Designing a minibinder against a Nocardia DUF4913 protein

The target was a DUF4913 domain-containing protein from Nocardia.

Target sequence: MTTAKSTDDKQPDIYLDAGEWVDSWLAPALEGKFEGGGKGQVVCPEWFRHRMVALRMHALWREWEKANREDTMSSWWVYHFDAHARALFDAERGPMHNCTPEKHRTPGRVNPNQAPAGWFDQNESGPDYRVLSN

Starting binder sequence: QYYYFYFYIIRDNGEIVYVRLRVVTDDDGDIIAATIYEYPADSPLGKKIKAILEWRARRRLKQ

Predicted starting complex, target first:
């Protein structure tokens, strides 16, 4: 019954980075999901070149490592993976919509107008953007 | 198919370097590519590989 608990004995990550995790675990786990065409989903072979995809895959990987340690993988599928997959793999609206399963195509850029000078400064007359910095 | 292996090497000057080996195979299991990544022991990825190797060693001793 008694376990030897130590802060130094925490299990390290299984995978070194998100790329290794995708190669070794996620892609094999998704085998067959995109077969059959016409399902409105796509995964670019160079997904890591799409900034939003890379960022969200990284987040999915971090939650996966936590779920693996805590034995909460069912929650990871339902609450983390399904939501991200719905957004990321959508062949019409997703970030990889210009790609095929065999070929990466460079995504379009977001080209916002420049904000007026000082718009994001933290001063008495500006908006309060401090919510993200603390 | 991708397979990842971790190990370390000790250089002639005693320096420990952590290594990640990535192997790519075709459907028949033949190796078609291999990439070696070396990380200094004090680098972030070197420290992660060290932790992985130490954890694996401790678990083998607990069998």
């Amino acid at each position: 019954m008694t376990t030897a608990k130590s802060t130094d004995d925490k299990q390290p990550d299984i995978y070194l980075d998100a790329g290794e995790w995708v190669d070794s675990w996620l892609a094999p786990a998704l085998e067959g999901k995109f077969e059959g065409g016409g399902k409105g989903q796509v995964v670019c072979p160079e997904w890591f070149r799409h900034r939003m995809v890379a960022l969200r895959m990284h987040a999915l990987w971090r939650e996966w490592e936590k779920a693996n340690r805590e034995d909460t993988m069912s929650s990871w599928w339902v609450y983390h993976f399904d939501a991200h997959a719905r957004a990321l793999f959508d062949a019409e609206r997703g970030p990889m919509h210009n790609c095929t399963p065999e070929k990466h195509r460079t995504p379009g850029r977001v080209n916002p107008n420049q904000a007026p000078a000082g718009w994001f400064d933290q001063n008495e007359s500006g908006p309060d953007y401090r919510v993200l910095s603390n | 198919q991708y397979y990842y292996f971790y190990f370390y090497i000790i250089r002639d000057n005693g320096e420990i370097v952590y290594v990640r080996l990535r192997v790519v195979t075709d459907d028949d299991g033949d190796i078609i590519a291999a990439t070696i990544y070396e990380y200094p022991a004090d680098s972030p990825l070197g420290k992660k590989i060290k932790a992985i190797l130490e954890w694996r060693a401790r678990r083998r001793l607990k069998q």

Every structure and binding outcome described here was computed rather than measured.

Trial 1. Leu45→Lys + Ile52→Met changed the binder's helix, where Leu45 had rested against target Leu16 and Ile52 against target Pro12. The pair scored above the starting design and became the template, the running best on which further replacements were made. Lys45 still touched Leu16 and added a salt bridge to target Asp17, while Met52 lay against target Tyr15 and Leu16. Binder Tyr39 also reached Leu16. Either the new charge pairing or the fuller cover around that leucine could explain the gain.

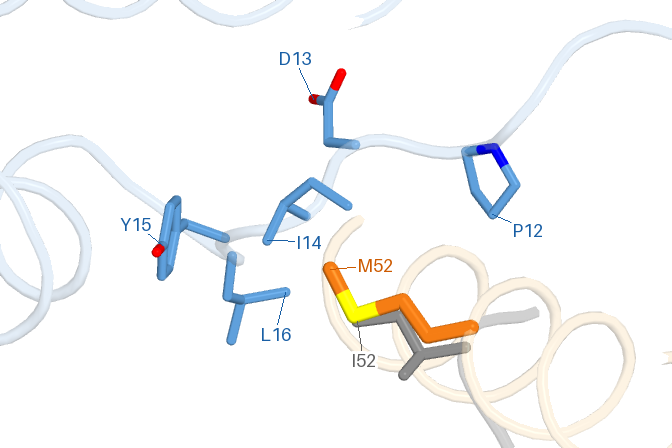
Ile52→Met beside target Pro12, Tyr15 and Leu16, with the old side chain in gray, the new one in orange and target residues in blue. Each close-up shows one of several predicted models, with close polar atoms joined by dashes; some don't hold up in repeat predictions, and the text doesn't count them.

Trial 2. In Tyr6→Phe + Lys50→Ser, the first-strand tyrosine had touched target Leu16 and hydrogen-bonded to Glu20, whereas the helical lysine had no lasting partner. The variant scored far below the template. Phe6 kept the ring contacts but lacked the hydroxyl for the hydrogen bond, and binder Arg20 lost its salt bridge to Glu20. Depriving that carboxylate of polar partners was probably costly, although Ser50 may have contributed.

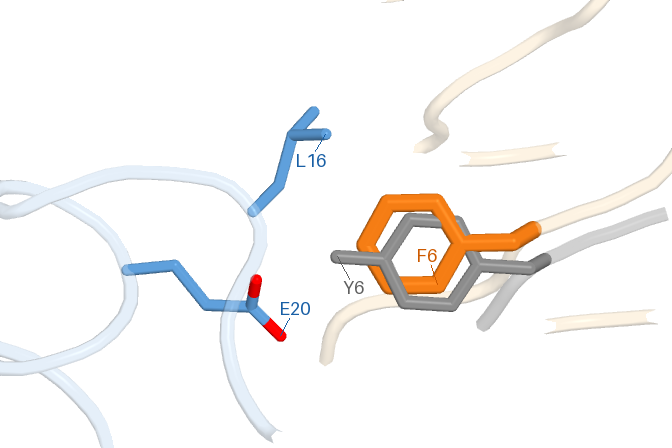
Tyr6→Phe with target Leu16 and Glu20.

Trial 3. Next came Tyr2→Ile + Arg20→Tyr + Trp55→Tyr. Tyr2 had leaned on target Asp23, Arg20 on the second strand had touched target Leu16 and paired with Asp17 and Glu20, and helical Trp55 had covered target Gln11 and Pro12. Together, these replacements were predicted to impair binding severely. Ile2 and Tyr55 kept their predecessors' contacts, but Tyr20 traded the salt bridges for a hydrogen bond to Asp17, and binder Tyr39 left Leu16. A bulky neutral ring may have fitted this acidic spot poorly.

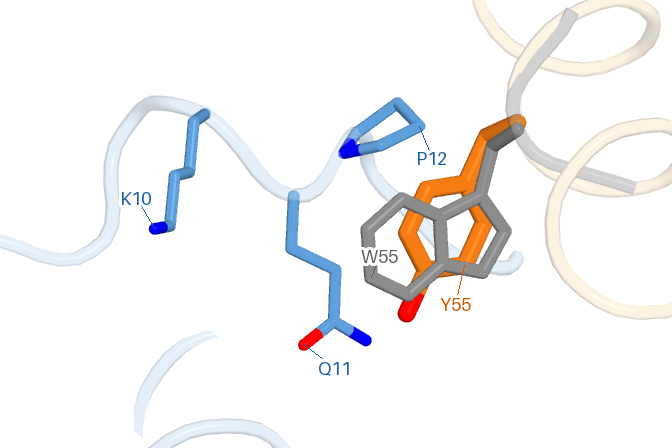
Trp55→Tyr near target Lys10, Gln11 and Pro12.

Trial 4. Tyr4→Ala + Glu54→Arg involved a first-strand tyrosine that had lain across target Glu20 and Asp23, hydrogen-bonding to the latter, and a helical glutamate with no regular target contact. This design scored below the template. Ala4 reached only Glu20, and binder Tyr6 no longer nestled against that residue. A methyl group was presumably too small to stand in for the ring and its hydroxyl.

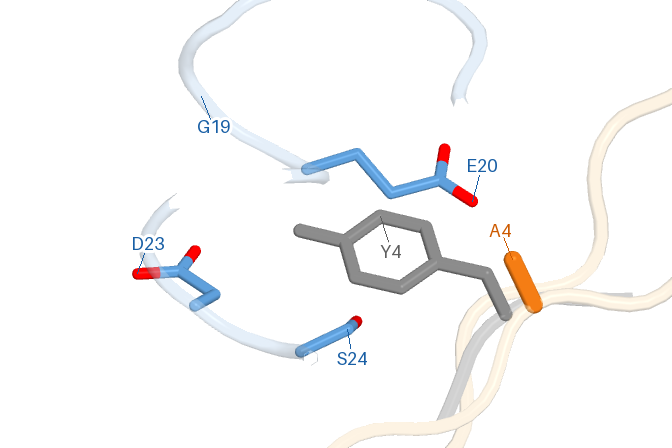
Tyr4→Ala facing target Glu20, Asp23 and Ser24.

Trial 5. Tyr2→Asn + Tyr4→Lys replaced neighboring rings on the first strand, both of which had touched target Asp23. Predicted binding was greatly impaired. Asn2 made no lasting contact, and Lys4 lay along target Glu20 while hydrogen-bonding to Ser24. Binder Arg20 and Arg22 also lost their respective salt bridges to target Asp17 and Asp23. Even beside an acidic helix, extra positive charge apparently could not make up for the missing rings.

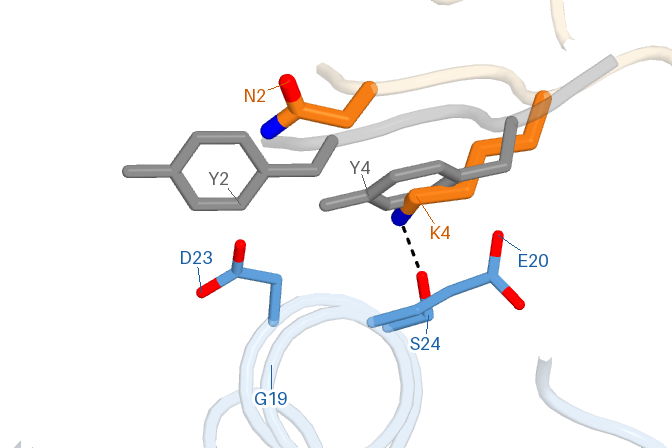
Tyr2→Asn + Tyr4→Lys alongside target Glu20, Asp23 and Ser24.

Trial 6. Tyr2→Val + Tyr6→Lys + Arg11→Leu all fell on the first strand. Tyr2 had touched target Asp23, Tyr6 had met target Leu16 and Glu20, and Arg11 had no steady partner. The combination was predicted to improve binding, and all three replacements entered the template. Val2 preserved the Asp23 contact, Leu11 stayed out of the interface, and Lys6 formed a salt bridge with Glu20. Exchanging a neutral hydrogen bond for a charge pair was a plausible benefit, though Lys6 was not tested alone.

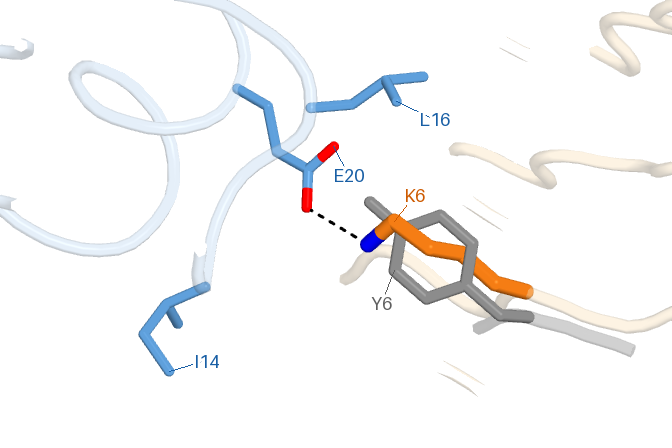
Tyr6→Lys with target Ile14, Leu16 and Glu20.

Trial 7. Arg20→Asn + Trp55→Asp exchanged the arginine that bridged target Asp17 and Glu20 and the tryptophan that covered target Gln11 and Pro12. The result scored below the new template. Asn20 touched target Leu16 and hydrogen-bonded to Glu20, while Asp55 retained only Pro12. The cost could have come from the lost salt bridges, the lost aromatic surface, or both.

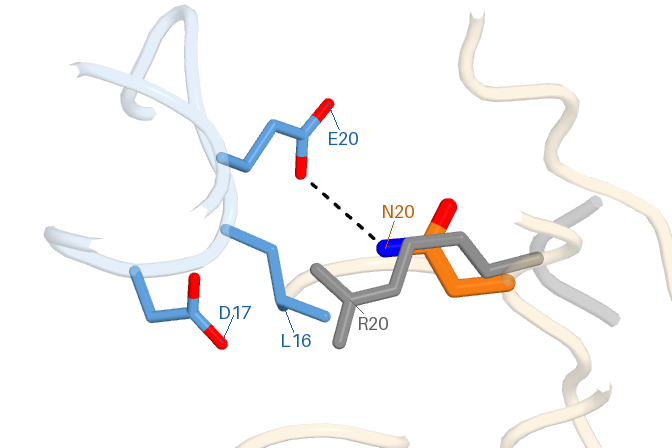
Arg20→Asn opposite target Leu16, Asp17 and Glu20.

Trial 8. Tyr3→His + Arg59→Lys altered a strand position and a helix position, neither in sustained contact with the target. Predicted binding was essentially unchanged, and the template was kept. His3 and Lys59 found no partners either, which probably explained the indifference. Side chains alternate faces along a strand, so position 3 could sit between interface residues and still point elsewhere.

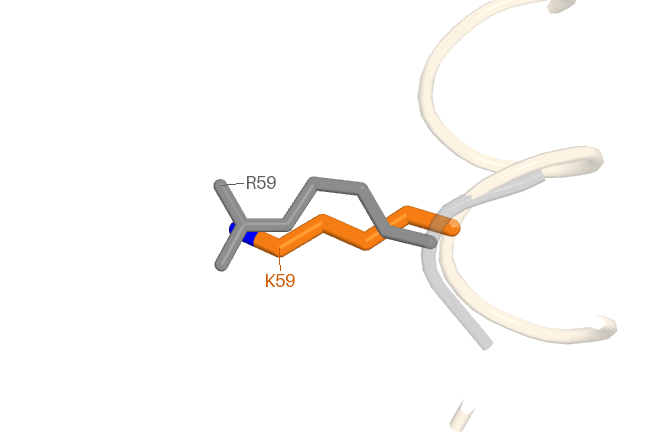
Arg59→Lys, with no target residue near enough to be drawn.

Trial 9. Before Tyr4→Asn + Ile49→Val, the tyrosine had spanned target Glu20 and Asp23, and the helical isoleucine had pressed against target Leu16. The variant scored well below the template. Val49 still reached Leu16, but Asn4 gave up Asp23 and hydrogen-bonded to target Glu20 and Ser24. Among other shifts, binder Arg20 lost its bridge to target Asp17 and binder Lys45 slipped off Leu16. New hydrogen bonds seemed a poor exchange for the ring, though the smaller valine may also have mattered.

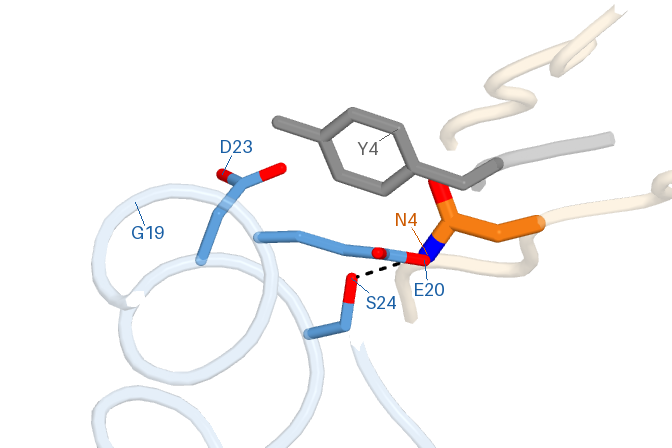
Tyr4→Asn beside target Glu20, Asp23 and Ser24.

Trial 10. Tyr39→Ile + Lys45→Ala changed a third-strand residue and a helix residue that had both touched target Leu16, with the lysine also pairing with target Asp17. A large impairment of binding was predicted. Ile39 fell out of contact, and Ala45 kept Leu16 but lost Asp17. Fresh contacts from the binder's N-terminus to target Ser24 and Pro28 apparently did not offset the thinner cover on the leucine and the missing salt bridge.

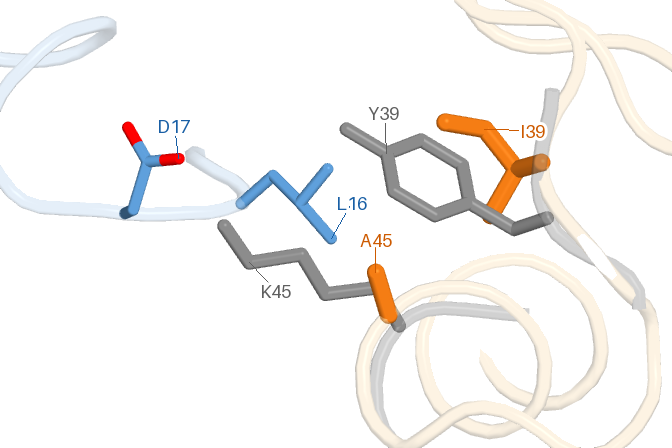
Tyr39→Ile + Lys45→Ala around target Leu16 and Asp17.

Trial 11. With Tyr4→Gln + Lys6→Arg, the residues replaced were the ring over target Glu20 and Asp23 and the lysine paired with Glu20. This pair scored far below the template. Gln4 lost Asp23 and hydrogen-bonded to target Ser24, while Arg6 kept the salt bridge and reached the backbone of target Ile14. Binder Tyr39 and Lys45 both came away from target Leu16, suggesting that the new polar contacts came at the expense of the hydrophobic fit.

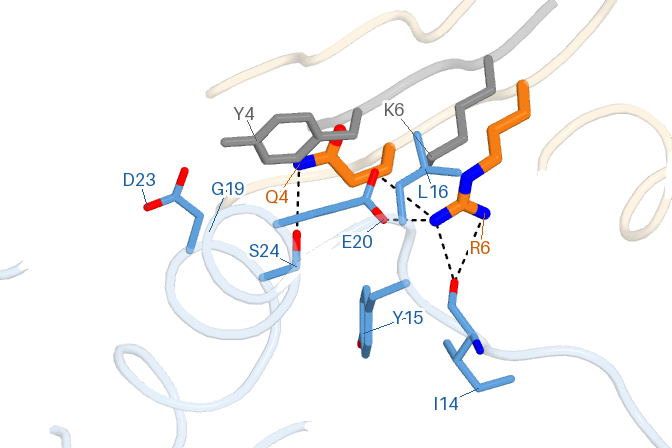
Tyr4→Gln + Lys6→Arg with target Ile14, Glu20, Asp23 and Ser24.

Trial 12. Met52→Lys + Arg58→Pro lay in the helix, where Met52 had nestled among target Pro12, Asp13, Tyr15 and Leu16, and Arg58 had no regular partner. The replacements were predicted to impair binding sharply. Lys52 merely hydrogen-bonded to the backbone of target Ile14, and binder Tyr39, Lys45 and Lys48 stopped resting against Leu16. A charged tip probably suited this largely nonpolar niche badly, and proline may also have disturbed the helix.

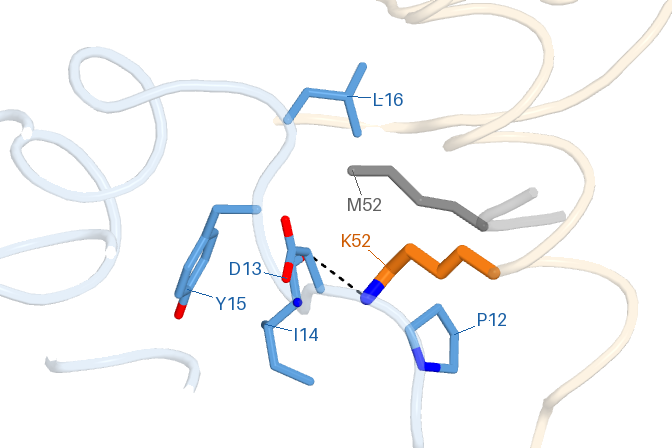
Met52→Lys along the target stretch from Pro12 to Leu16.

Trial 13. Of the residues changed in Gln1→Gly + Trp55→Tyr + Arg59→Lys, only the tryptophan had consistently touched the target, at Gln11 and Pro12. The design scored about level with the template and was not carried forward. Tyr55 covered the same residues, while Gly1 and Lys59 made no steady contact. A smaller aromatic ring therefore seemed sufficient here.

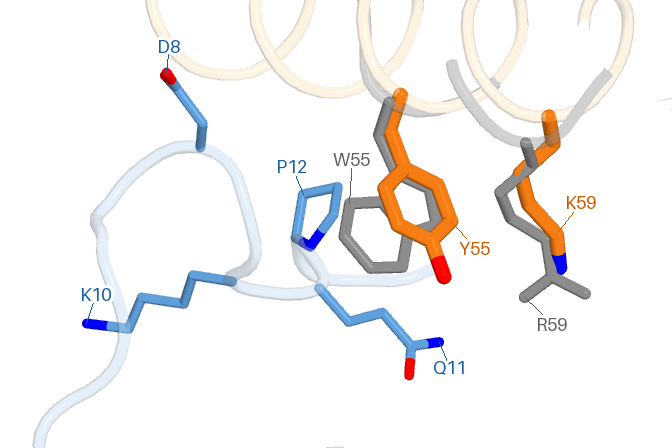
Trp55→Tyr + Arg59→Lys with target Asp8, Lys10, Gln11 and Pro12.

Trial 14. Tyr37→Thr + Trp55→Tyr + Arg59→Lys again swapped the ring over target Gln11 and Pro12, this time with a third-strand tyrosine that, like Arg59, had no lasting target contact. It scored below the template. Tyr55 held the same partners and the others gained none, so the contacts did not explain the drop. Comparison with trial 13 pointed toward Thr37, perhaps through an effect on the binder's own fold.

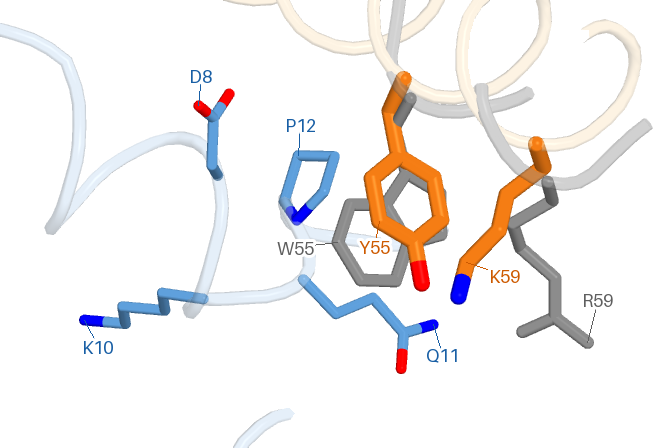
Trp55→Tyr + Arg59→Lys shown by target Gln11, Pro12 and nearby residues.

Trial 15. Lys6→Arg + Trp55→Val replaced the lysine bridged to target Glu20 and the ring lying on target Gln11 and Pro12. Binding was predicted to be heavily impaired. Arg6 maintained the salt bridge, but Val55 reached only Pro12. Valine offers less surface and is less at home in a helix, which may have mattered. Arginine could not be cleared, however, having also featured in the steep drop of trial 11.

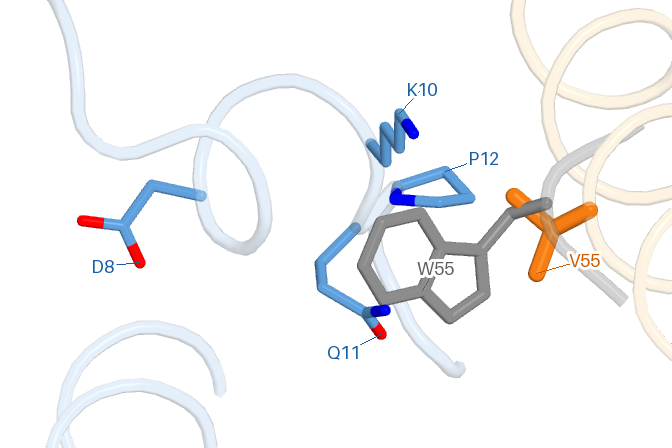
Trp55→Val near target Lys10, Gln11 and Pro12.

Trial 16. In Lys45→Arg + Arg56→Met, both on the helix, the lysine had touched target Leu16 and paired with Asp17, while Arg56 had no steady partner. The variant scored below the template. Arg45 reproduced the lysine's contacts and Met56 added none, leaving no visible cause. Preserving a salt bridge did not guarantee an equally good prediction.

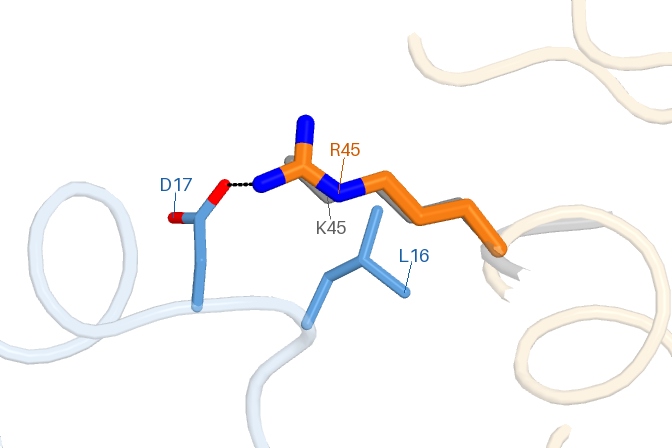
Lys45→Arg next to target Leu16 and Asp17.

Trial 17. Met52→Arg + Trp55→Tyr changed the methionine set among target Pro12, Asp13, Tyr15 and Leu16, along with the tryptophan on target Gln11 and Pro12. The pair was predicted to impair binding. Tyr55 kept those ring contacts and added target Asp9, whereas Arg52 touched only target Ile14. Since Tyr55 had been tolerated in trial 13, losing methionine's nonpolar fit was the likelier cause.

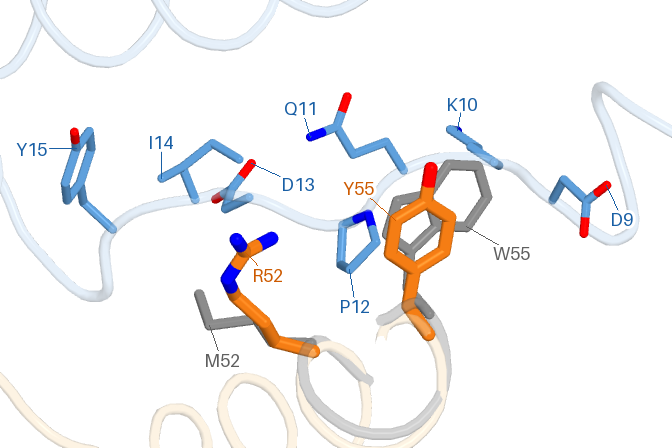
Met52→Arg + Trp55→Tyr along the target stretch from Asp9 to Tyr15.

Trial 18. Arg20→Asn + Arg22→Lys + Lys62→Glu involved the arginine paired with target Asp17 and Glu20, its strand neighbor paired with target Asp23, and a helical lysine with no steady partner in the template. Predicted binding hardly moved, so the template stayed. Asn20 touched target Leu16 and hydrogen-bonded to Glu20, Lys22 kept the Asp23 bridge, and Glu62 just grazed target Ser6. Unless the other replacements compensated, the Arg20 salt bridges were dispensable, which cast suspicion on Asp55 in trial 7.

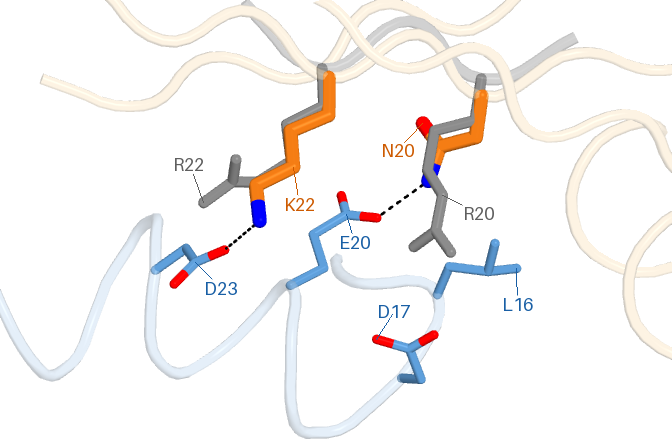
Arg20→Asn + Arg22→Lys facing target Leu16, Asp17, Glu20 and Asp23.

Trial 19. Ile49→Thr + Arg58→Leu altered a helix residue that had pressed on target Leu16 and another with no sustained contact. This design scored below the template. Thr49 only brushed Leu16, and Leu58 found no lasting partner. The smaller, more polar threonine probably left the target's leucine less well enclosed.

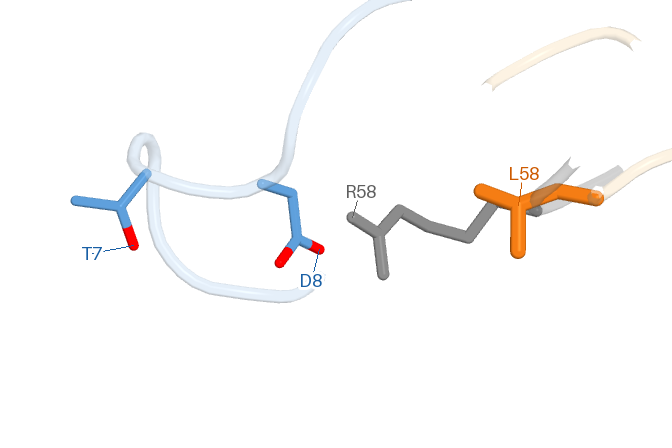
Arg58→Leu with target Thr7 and Asp8.

The best design overall was the template from trial 6, carrying Tyr2→Val + Tyr6→Lys + Arg11→Leu + Leu45→Lys + Ile52→Met. It scored far above the starting design, and its interface was predicted with confidence.

Final binder sequence: QVYYFKFYIILDNGEIVYVRLRVVTDDDGDIIAATIYEYPADSPKGKKIKAMLEWRARRRLKQ

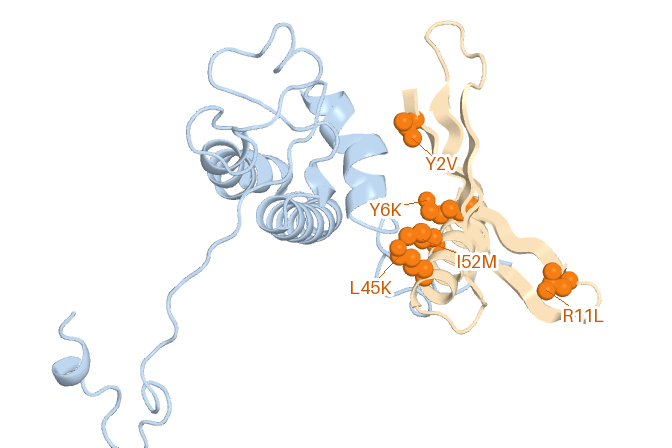
The whole final complex, with the target in pale blue, the binder in pale orange and the side chains that differ from the start as orange spheres.

The predictions favored a binder that enclosed target Leu16 in nonpolar surface and met the nearby acids with positive charge. Binder Tyr39, Ile49 and Met52 formed that enclosure, helped by the long side chains of Arg20, Lys45 and Lys48. Around it, binder Lys6 paired with target Glu20, Lys45 with target Asp17, Lys48 with target Asp13, and Arg22 with target Asp23. Aromatic rings were favored on either side, with binder Tyr4 across the target helix and tryptophan or tyrosine at binder position 55 over target Gln11 and Pro12. There was some latitude elsewhere in the binder, where valine served at position 2, and asparagine at 20 was tolerated alongside lysine at 22.

The predictions disfavored designs that replaced binder Tyr4, put a charge at 52, gave up the ring at 55, placed a ring at 20, or trimmed the side chains around target Leu16. Designs with phenylalanine at binder position 6, arginine at 6 or 45, or threonine at 37 also fared worse. Because every trial combined replacements, these preferences remained inferences, but new hydrogen bonds repeatedly failed to rescue predicted binding once the close fit of the rings and nonpolar side chains was lost.